# A minibinder at the surface of a STAS domain

The starting design is an 83-residue minibinder that lays its first helix across a STAS domain-containing protein from Nitrobacteraceae, with its second strand and a loop alongside.

Starting design: SLDNVPVRVRGSMKILSAEERRMVELAPQDIARYLEENPGKTRVEATIFADGPEGPPRRRWVTVTVERDEDGNYTAVILVERN

Target: MVSEYPKSKEAVKLPADCSIAAIREVHEMVRDAFVQRAALEIDGSSVDKADVTAIQLLISTAKTGREQGRAVALTDPSEVLRNAIRRAGFAGDAAVDRHFTHKTDGV

Structure prediction before any mutation:
């Protein structure tokens, strides 16, 4: 019998604090996951505090992924994170979709 | 208090996309708010548009520096560099 357990993609779960006070740690977490994986999922559900530095990090990560032909997705963004994205000029989910792959397609 | 931080720009904002410019223009206010919440600090320098997992950007760098003086007034400098 040949049976393999499914290997899940490991999502990077953003901490509650993604503001200036914590952004260095968040950046290191995202960087470590990015270099270790062929595709990156970022789970934004726990984010309780965010400012422009968090948005810059997310956009820069998505741009790097696009340049390298790698999938980067932001999943389940919290209300706080969505508001920060909107304030930075990425209004609504459409702006998020433009910079992120929110599904992992094999095509 | 924080709704009118004087900003001086060095370099050209024209090399930035509209989205990038918007994020850069919001940074002085966010940094000033951080300084207000941390009275032991008087100066913060933040790099905007650093590459995500690979470190700082090599094409364009935006550095935003905000200082609080002895009178409690904030000033900001945005430095836009081109590779």
């Amino acid at each position: 019998m040949v049976s393999e357990y499914p290997k899940s993609k490991e999502a990077v779960k953003l901490p509650a604090d993604c503001s200036i006070a914590a952004i260095r740690e968040v950046h290191e977490m995202v960087r470590d996951a990015f270099v270790q994986r062929a595709a990156l999922e970022i789970d934004g559900s726990s984010v309780d505090k965010a400012d422009v530095t968090a948005i810059q990090l997310l956009i820069s990560t998505a741009k790097t992924g696009r340049e390298q032909g790698r999938a980067v997705a932001l999943t389940d963004p919290s209300e706080v994170l969505r508001n920060a994205i909107r304030r930075a000029g990425f209004a609504g989910d459409a702006a998020v979709d433009r910079h992120f792959t929110h599904k992992t397609d094999g095509v | 208090s924080l709704d009118n931080v004087p900003v001086r720009v060095r370099g050209s904002m024209k090399i930035l996309s509209a989205e990038e410019r918007r994020m850069v223009e919001l940074a002085p206010q966010d940094i000033a708010r951080y300084l207000e919440e941390n009275p032991g600090k008087t100066r913060v320098e933040a790099t905007i548009f650093a590459d995500g997992p690979e470190g700082p950007p090599r094409r364009r760098w935006v550095t935003v520096t905000v200082e609080r003086d002895e009178d409690g007034n904030y000033t900001a400098v945005i430095l836009v560099e081109r590779n």

On the binder's helix, Met23, Leu26, Ile31 and Tyr34 meet a largely nonpolar surface that includes target Ile20, Val52, Ala88 and Phe90. Binder Glu19, Glu20 and Asp30 pair with positive charges. Below, residues belong to the binder unless marked as the target's.

All structures and outcomes here come from computed predictions, not from measurements. Each round starts from the best design so far and is compared with it.

## The helix center and neighboring strand

Problem 1. Asp30 packs against target Asp51 and Val52, hydrogen-bonds to the latter's backbone and forms a salt bridge with target Arg87. What does Asp30→Ala do?

Solution. Predicted affinity decreases, and Asp30 stays. The variant cannot be placed reliably, plausibly because a methyl group supplies neither polar interaction.

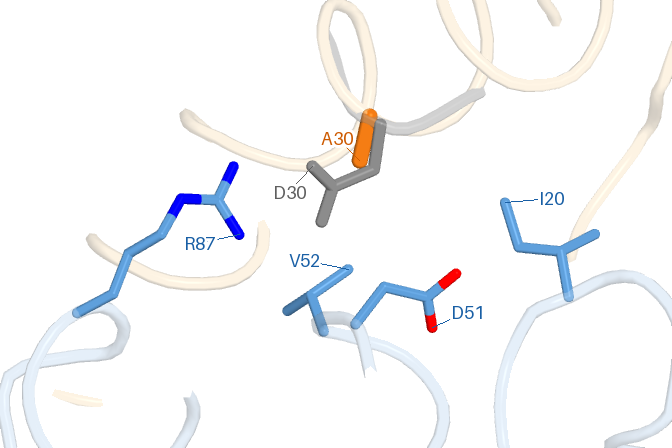
Asp30→Ala overlaid on the earlier pose, with the old side chain gray, the new one orange, and target Ile20, Asp51, Val52 and Arg87 blue. Dashes in these pictures mark polar contacts in a single prediction; only those that persist from model to model count as bonds in the text.

Problem 2. Ile48, on the second strand, rests against target Gln56. How does Ile48→Phe fare?

Solution. It brings a large predicted gain and is kept. The ring reaches target Val52 and Thr53 as well as Gln56, probably filling space that isoleucine leaves open. Gln29 also gains a hydrogen bond to target Arg87.

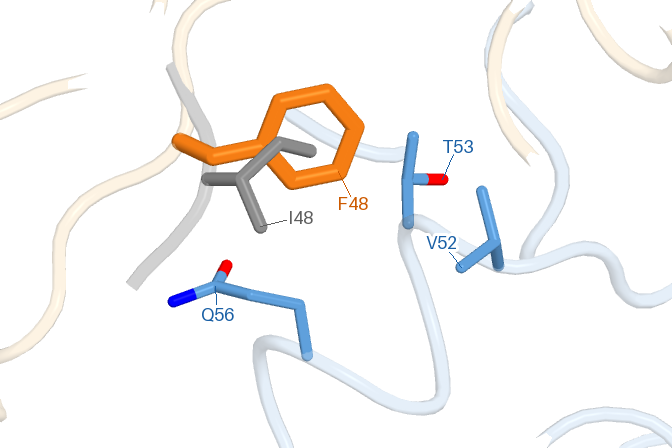
Ile48→Phe beside target Val52, Thr53 and Gln56.

Problem 3. Leu26 contacts target Val52, Arg87 and Ala88. In the loop, binder Asp51 grazes target Ser60, and Glu54 meets target Val35. What follows from Leu26→Ala, Asp51→Glu and Edit Glu54→Val together?

Solution. Predicted affinity decreases sharply, so all three are dropped. Ala26 retains only target Ala88, Glu51 still grazes target Ser60, and Val54 adds target Phe34. Lost leucine packing is a likely cause, though this round does not isolate it.

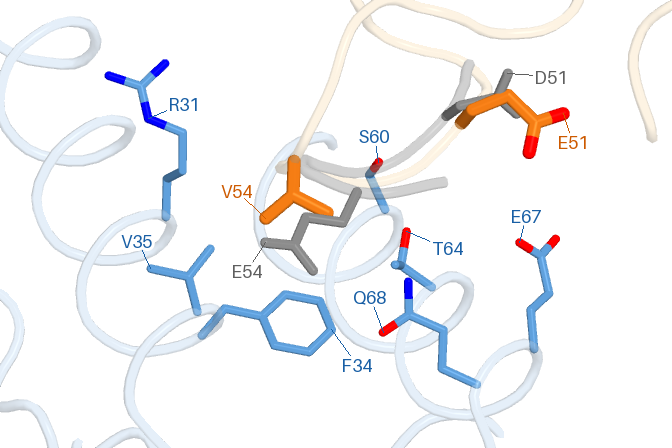
Glu54→Val and Asp51→Glu near target Phe34, Val35 and Ser60.

Problem 4. Ile31, on the helix, leans on target Ile20. What is the effect of Ile31→Phe?

Solution. The swap is predicted to boost binding greatly and is carried forward. Phe31 spans target Ile20 and Thr53, and Val44 now reaches target Ile20, although Phe48 loses target Val52. Broader coverage of this patch may explain the gain.

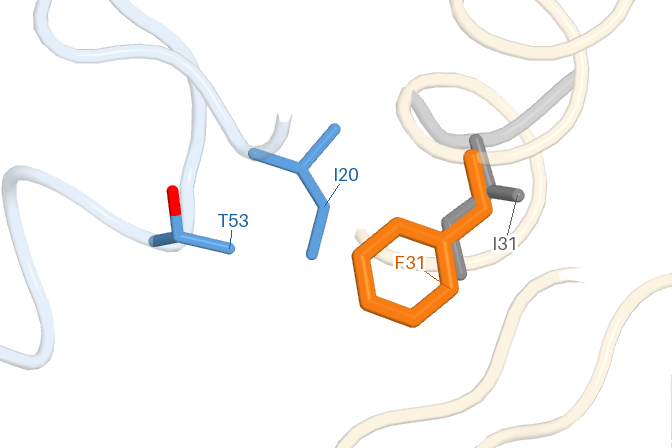
Ile31→Phe with target Ile20 and Thr53.

## The loop and strand beside the helix

Problem 5. Loop residue Arg58 hydrogen-bonds to the side chain and backbone of target Ser60. How does Arg58→Lys compare?

Solution. Predicted affinity is about unchanged, and Arg58 stays. Lysine finds no steady partner, and the bridge from Glu20 to target Lys63 disappears, suggesting that these polar links contribute little overall.

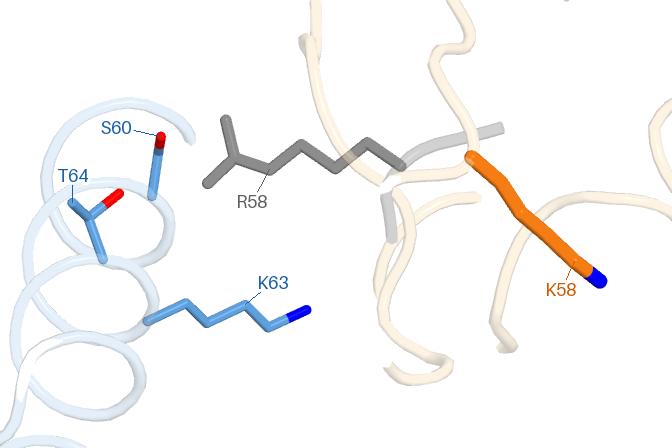
Arg58→Lys near target Ser60, Lys63 and Thr64.

Problem 6. Phe48 now lies against target Thr53 and Gln56. What happens with Phe48→Tyr?

Solution. The variant scores far below the best design so far and is set aside. Tyr48 keeps only target Gln56. Its added hydroxyl may crowd the site or be costly to bury.

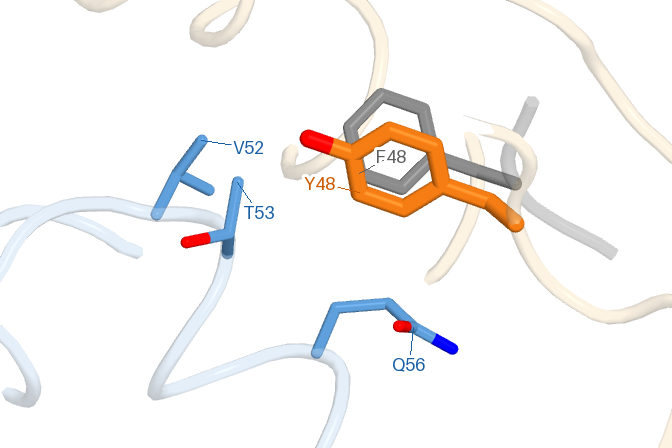
Phe48→Tyr beside target Val52, Thr53 and Gln56.

## Along the helix face

Problem 7. Asp30 links the backbone of target Val52 with target Arg87. What does Asp30→Glu change?

Solution. The result is a predicted loss, so aspartate remains. Glu30 keeps the backbone hydrogen bond, but both it and Gln29 lose their links to target Arg87. The extra methylene probably misplaces the charge.

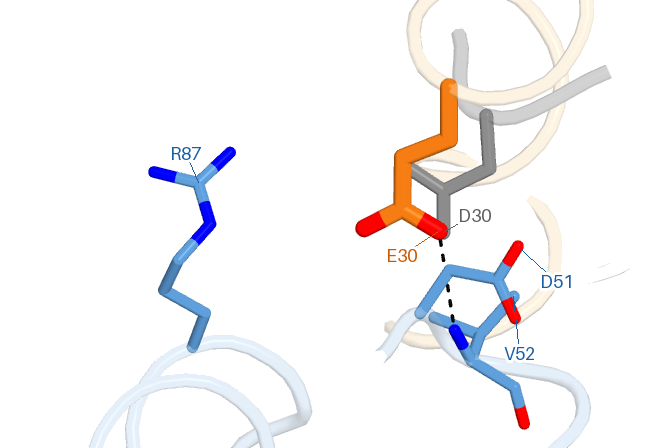
Asp30→Glu with target Asp51, Val52 and Arg87.

Problem 8. Glu20 forms a salt bridge with target Lys63. How does Glu20→Asn fare?

Solution. Predicted affinity decreases steeply, and the swap is discarded. No dependable pose emerges. Losing the bridge seems an incomplete explanation, since round 5 tolerates that; asparagine's poor fit in helices may contribute.

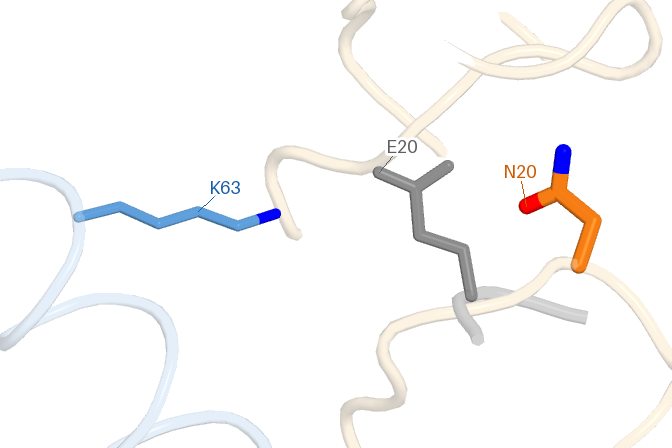
Glu20→Asn overlaid on the earlier pose, near target Lys63.

Problem 9. Glu19 touches target Phe90 and His99, while Leu26 and Asp30 both engage target Val52 and Arg87. What comes of Glu19→Arg, Leu26→Asp and Asp30→Asn?

Solution. They are predicted to diminish binding severely, and none is kept. The binder's placement becomes uncertain. Reversing one charge, removing another and putting a third at a packing site could each contribute.

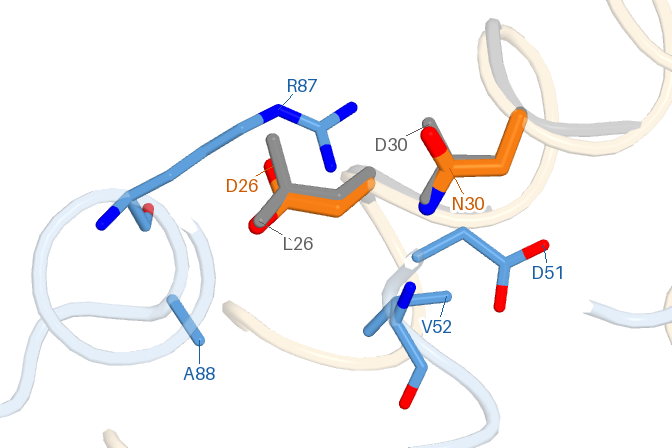
Asp30→Asn and Leu26→Asp overlaid on the earlier pose, with target Asp51, Val52, Arg87 and Ala88.

Problem 10. Leu26 nestles among target Val52, Arg87 and Ala88. What does Leu26→Gly do alone?

Solution. It causes a large predicted loss, and Leu26 stays. The model settles on no convincing arrangement. Glycine removes the side chain and tends to loosen helices, and both effects probably matter.

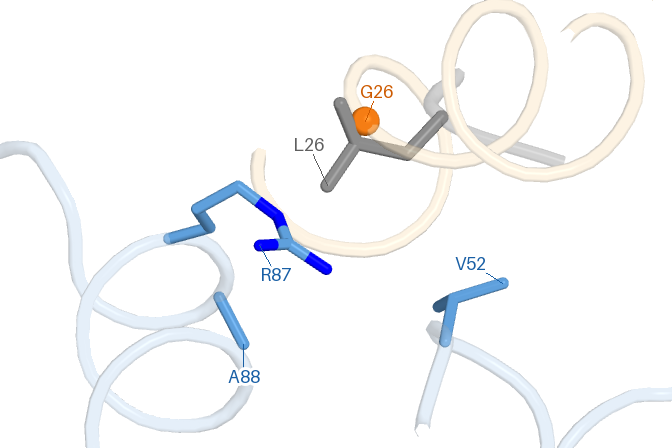
Leu26→Gly beside target Val52, Arg87 and Ala88.

Problem 11. Gln29 and Asp30 both engage target Arg87, and Phe31 covers target Ile20 and Thr53. How do Gln29→Glu, Asp30→Lys and Phe31→Tyr fare together?

Solution. The trio scores far below the best design so far and is dropped. The binder adopts a different pose, with Lys30 and Tyr31 meeting target Glu41 and Glu29 lacking a steady partner. Repulsion between Lys30 and target Arg87 may disfavor the original site, but the swaps cannot be separated.

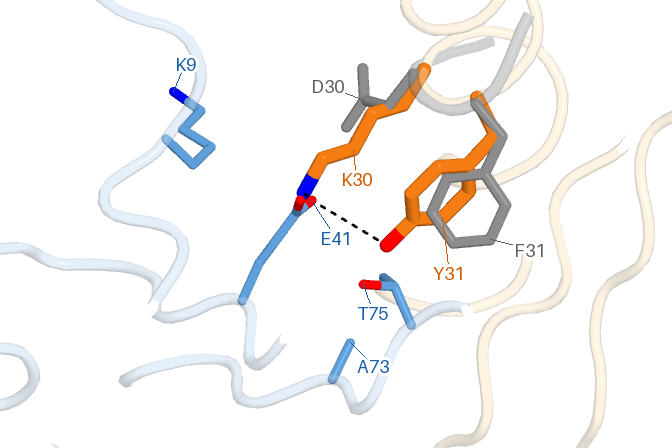
Asp30→Lys and Phe31→Tyr, with the old binder overlaid on the new pose, near target Glu41 and Thr75.

## The rim of the interface

Problem 12. Loop residue Pro56 just brushes target Glu67. What follows from Pro56→Tyr?

Solution. Predicted affinity holds roughly level, and proline is retained. Tyr56 makes no lasting contact, the pose shifts, and Glu19 and Glu20 lose polar links to target His99 and Lys63, respectively. Position 56 appears peripheral.

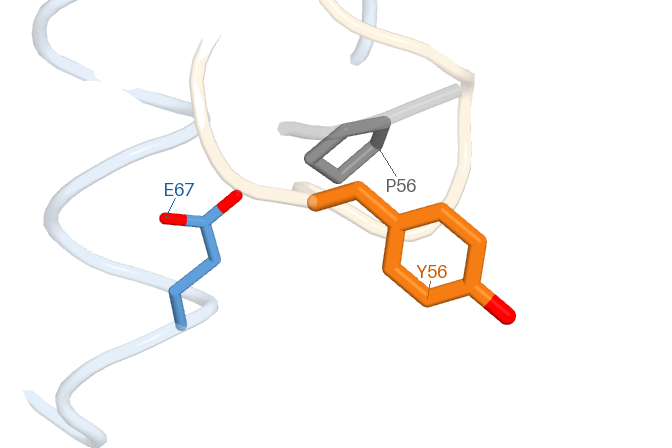
Pro56→Tyr near target Glu67.

Problem 13. Glu19, early in the helix, packs against target Phe90 and His99 and hydrogen-bonds to the histidine. What does Glu19→Ala do?

Solution. Predicted affinity decreases, so Glu19 stays. Alanine touches only target Phe90. Because round 12 tolerates losing the hydrogen bond, reduced packing or the missing charge may matter more.

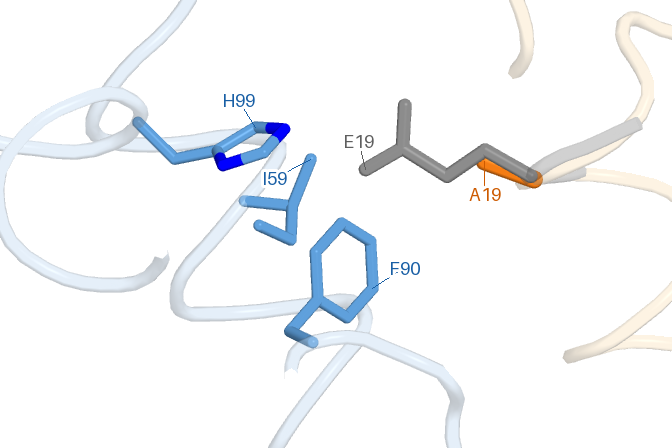
Glu19→Ala with target Ile59, Phe90 and His99.

## Around target Val52

Problem 14. Leu26 contacts target Val52, Arg87 and Ala88, its helix neighbor Ala27 skims target Val52, and Phe48 meets target Thr53 and Gln56. What results from Leu26→Ser, Ala27→Phe and Phe48→Ser?

Solution. The predicted loss is large, and the set is rejected. In a shifted pose, Phe27 reaches target Val52 and Gln56, but Ser26 keeps only target Ala88 and Ser48 scarcely reaches the target. The new ring apparently cannot replace two bulky nonpolar side chains.

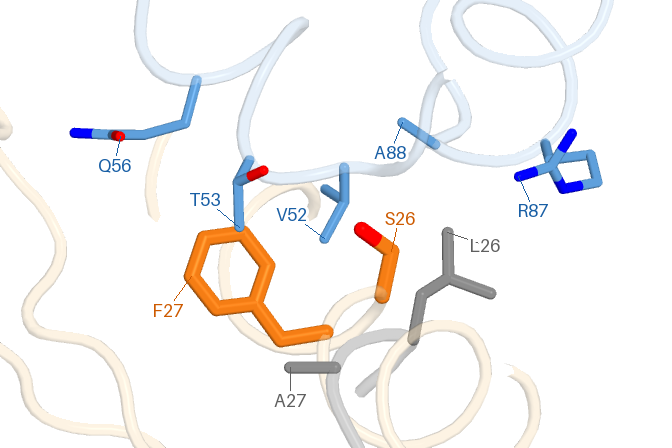
Leu26→Ser and Ala27→Phe near target Val52, Gln56, Arg87 and Ala88.

Problem 15. Ala27 skims target Val52, Phe31 covers target Ile20 and Thr53, and loop residue Ala50 has no steady partner. How do Ala27→Leu, Phe31→Ile and Ala50→Phe fare?

Solution. Predicted affinity increases, and all three are carried forward. Leu27 and Phe48 now pack against target Val52, Ile31 keeps only target Ile20, and Phe50 lightly touches target Gln56 and Lys63. Fuller packing around the valine may outweigh undoing round 4, but no single swap can be credited.

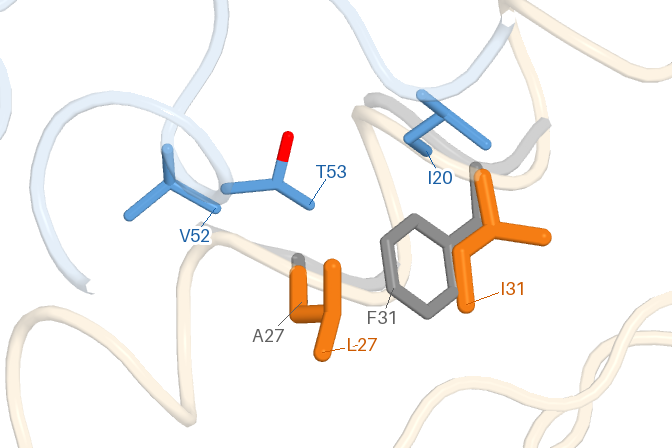
Phe31→Ile and Ala27→Leu with target Ile20, Val52 and Thr53.

## The two ends of the helix

Problem 16. Ile15, in the loop before the helix, makes no consistent target contact. What does Ile15→Pro do?

Solution. It is predicted to diminish binding, so Ile15 remains. Proline also lacks a partner, while Arg22 gains a hydrogen bond to the backbone of target Arg87. These contacts do not explain the loss; proline may constrain the loop unfavorably.

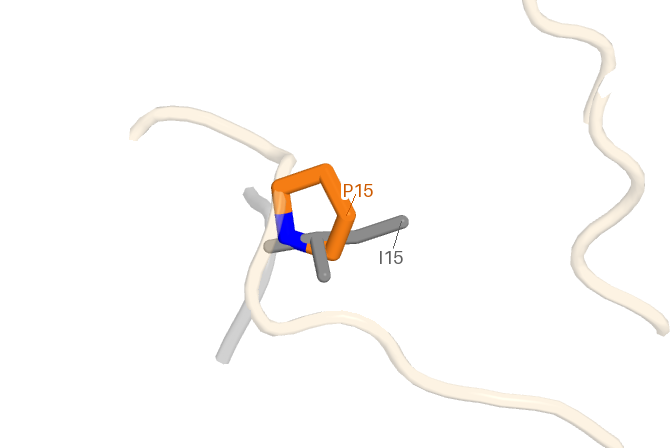
Ile15→Pro, with no target residue close enough to draw.

Problem 17. Tyr34, late in the helix, rests on target Ile20 and Ala21. How does Tyr34→Phe compare?

Solution. Predicted affinity is essentially the same, and Tyr34 stays. Phe34 keeps both contacts, suggesting that the hydroxyl is dispensable. Elsewhere, Glu19 loses its polar links to target Arg98 and His99.

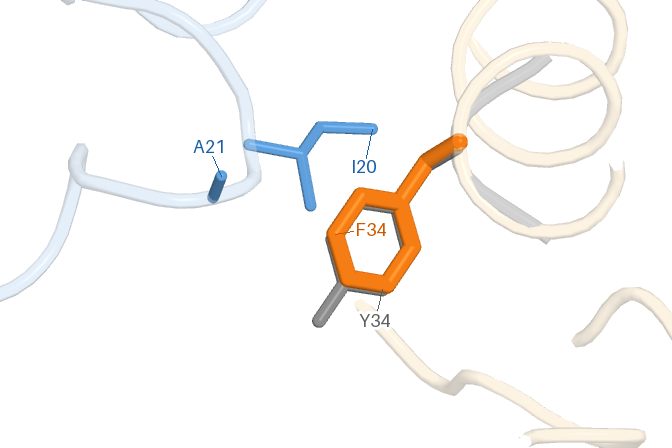
Tyr34→Phe beside target Ile20 and Ala21.

## What this target wants from a binder

The best design overall comes from round 15 and scores far above the start, differing from it by Ala27→Leu, Ile48→Phe and Ala50→Phe.

Final design: SLDNVPVRVRGSMKILSAEERRMVELLPQDIARYLEENPGKTRVEATFFFDGPEGPPRRRWVTVTVERDEDGNYTAVILVERN

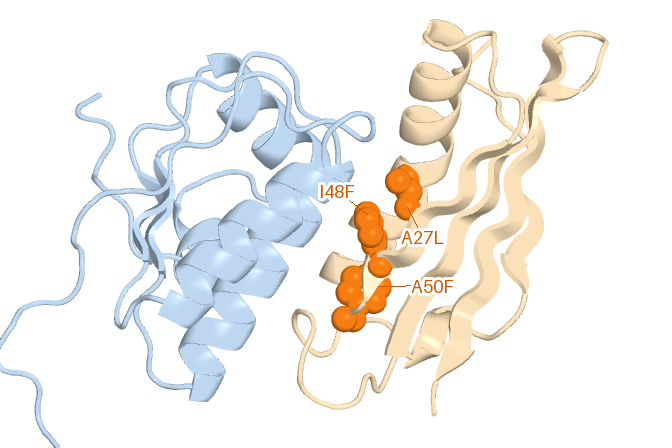
The final complex, with the target pale blue, the binder pale orange and side chains that differ from the start as orange spheres.

The predictions favor nonpolar packing around target Val52, supplied by Met23, Leu26, Leu27 and Phe48. Single swaps support Leu26 and Phe48 most clearly, whereas Leu27 and Phe50 are supported only in combination. Near target Ile20, position 31 suits a hydrophobic side chain: phenylalanine is strongly favored as a lone swap, though the final design carries isoleucine. Either tyrosine or phenylalanine serves at 34.

Among polar residues, the predictions favor aspartate at 30, whose short acidic side chain reaches both the backbone of target Val52 and target Arg87, along with glutamates at 19 and 20. Loop positions 56 and 58 tolerate the swaps tried. The predictions argue against small or polar residues at 26, tyrosine at 48, a changed length or charge at 30, and proline at 15.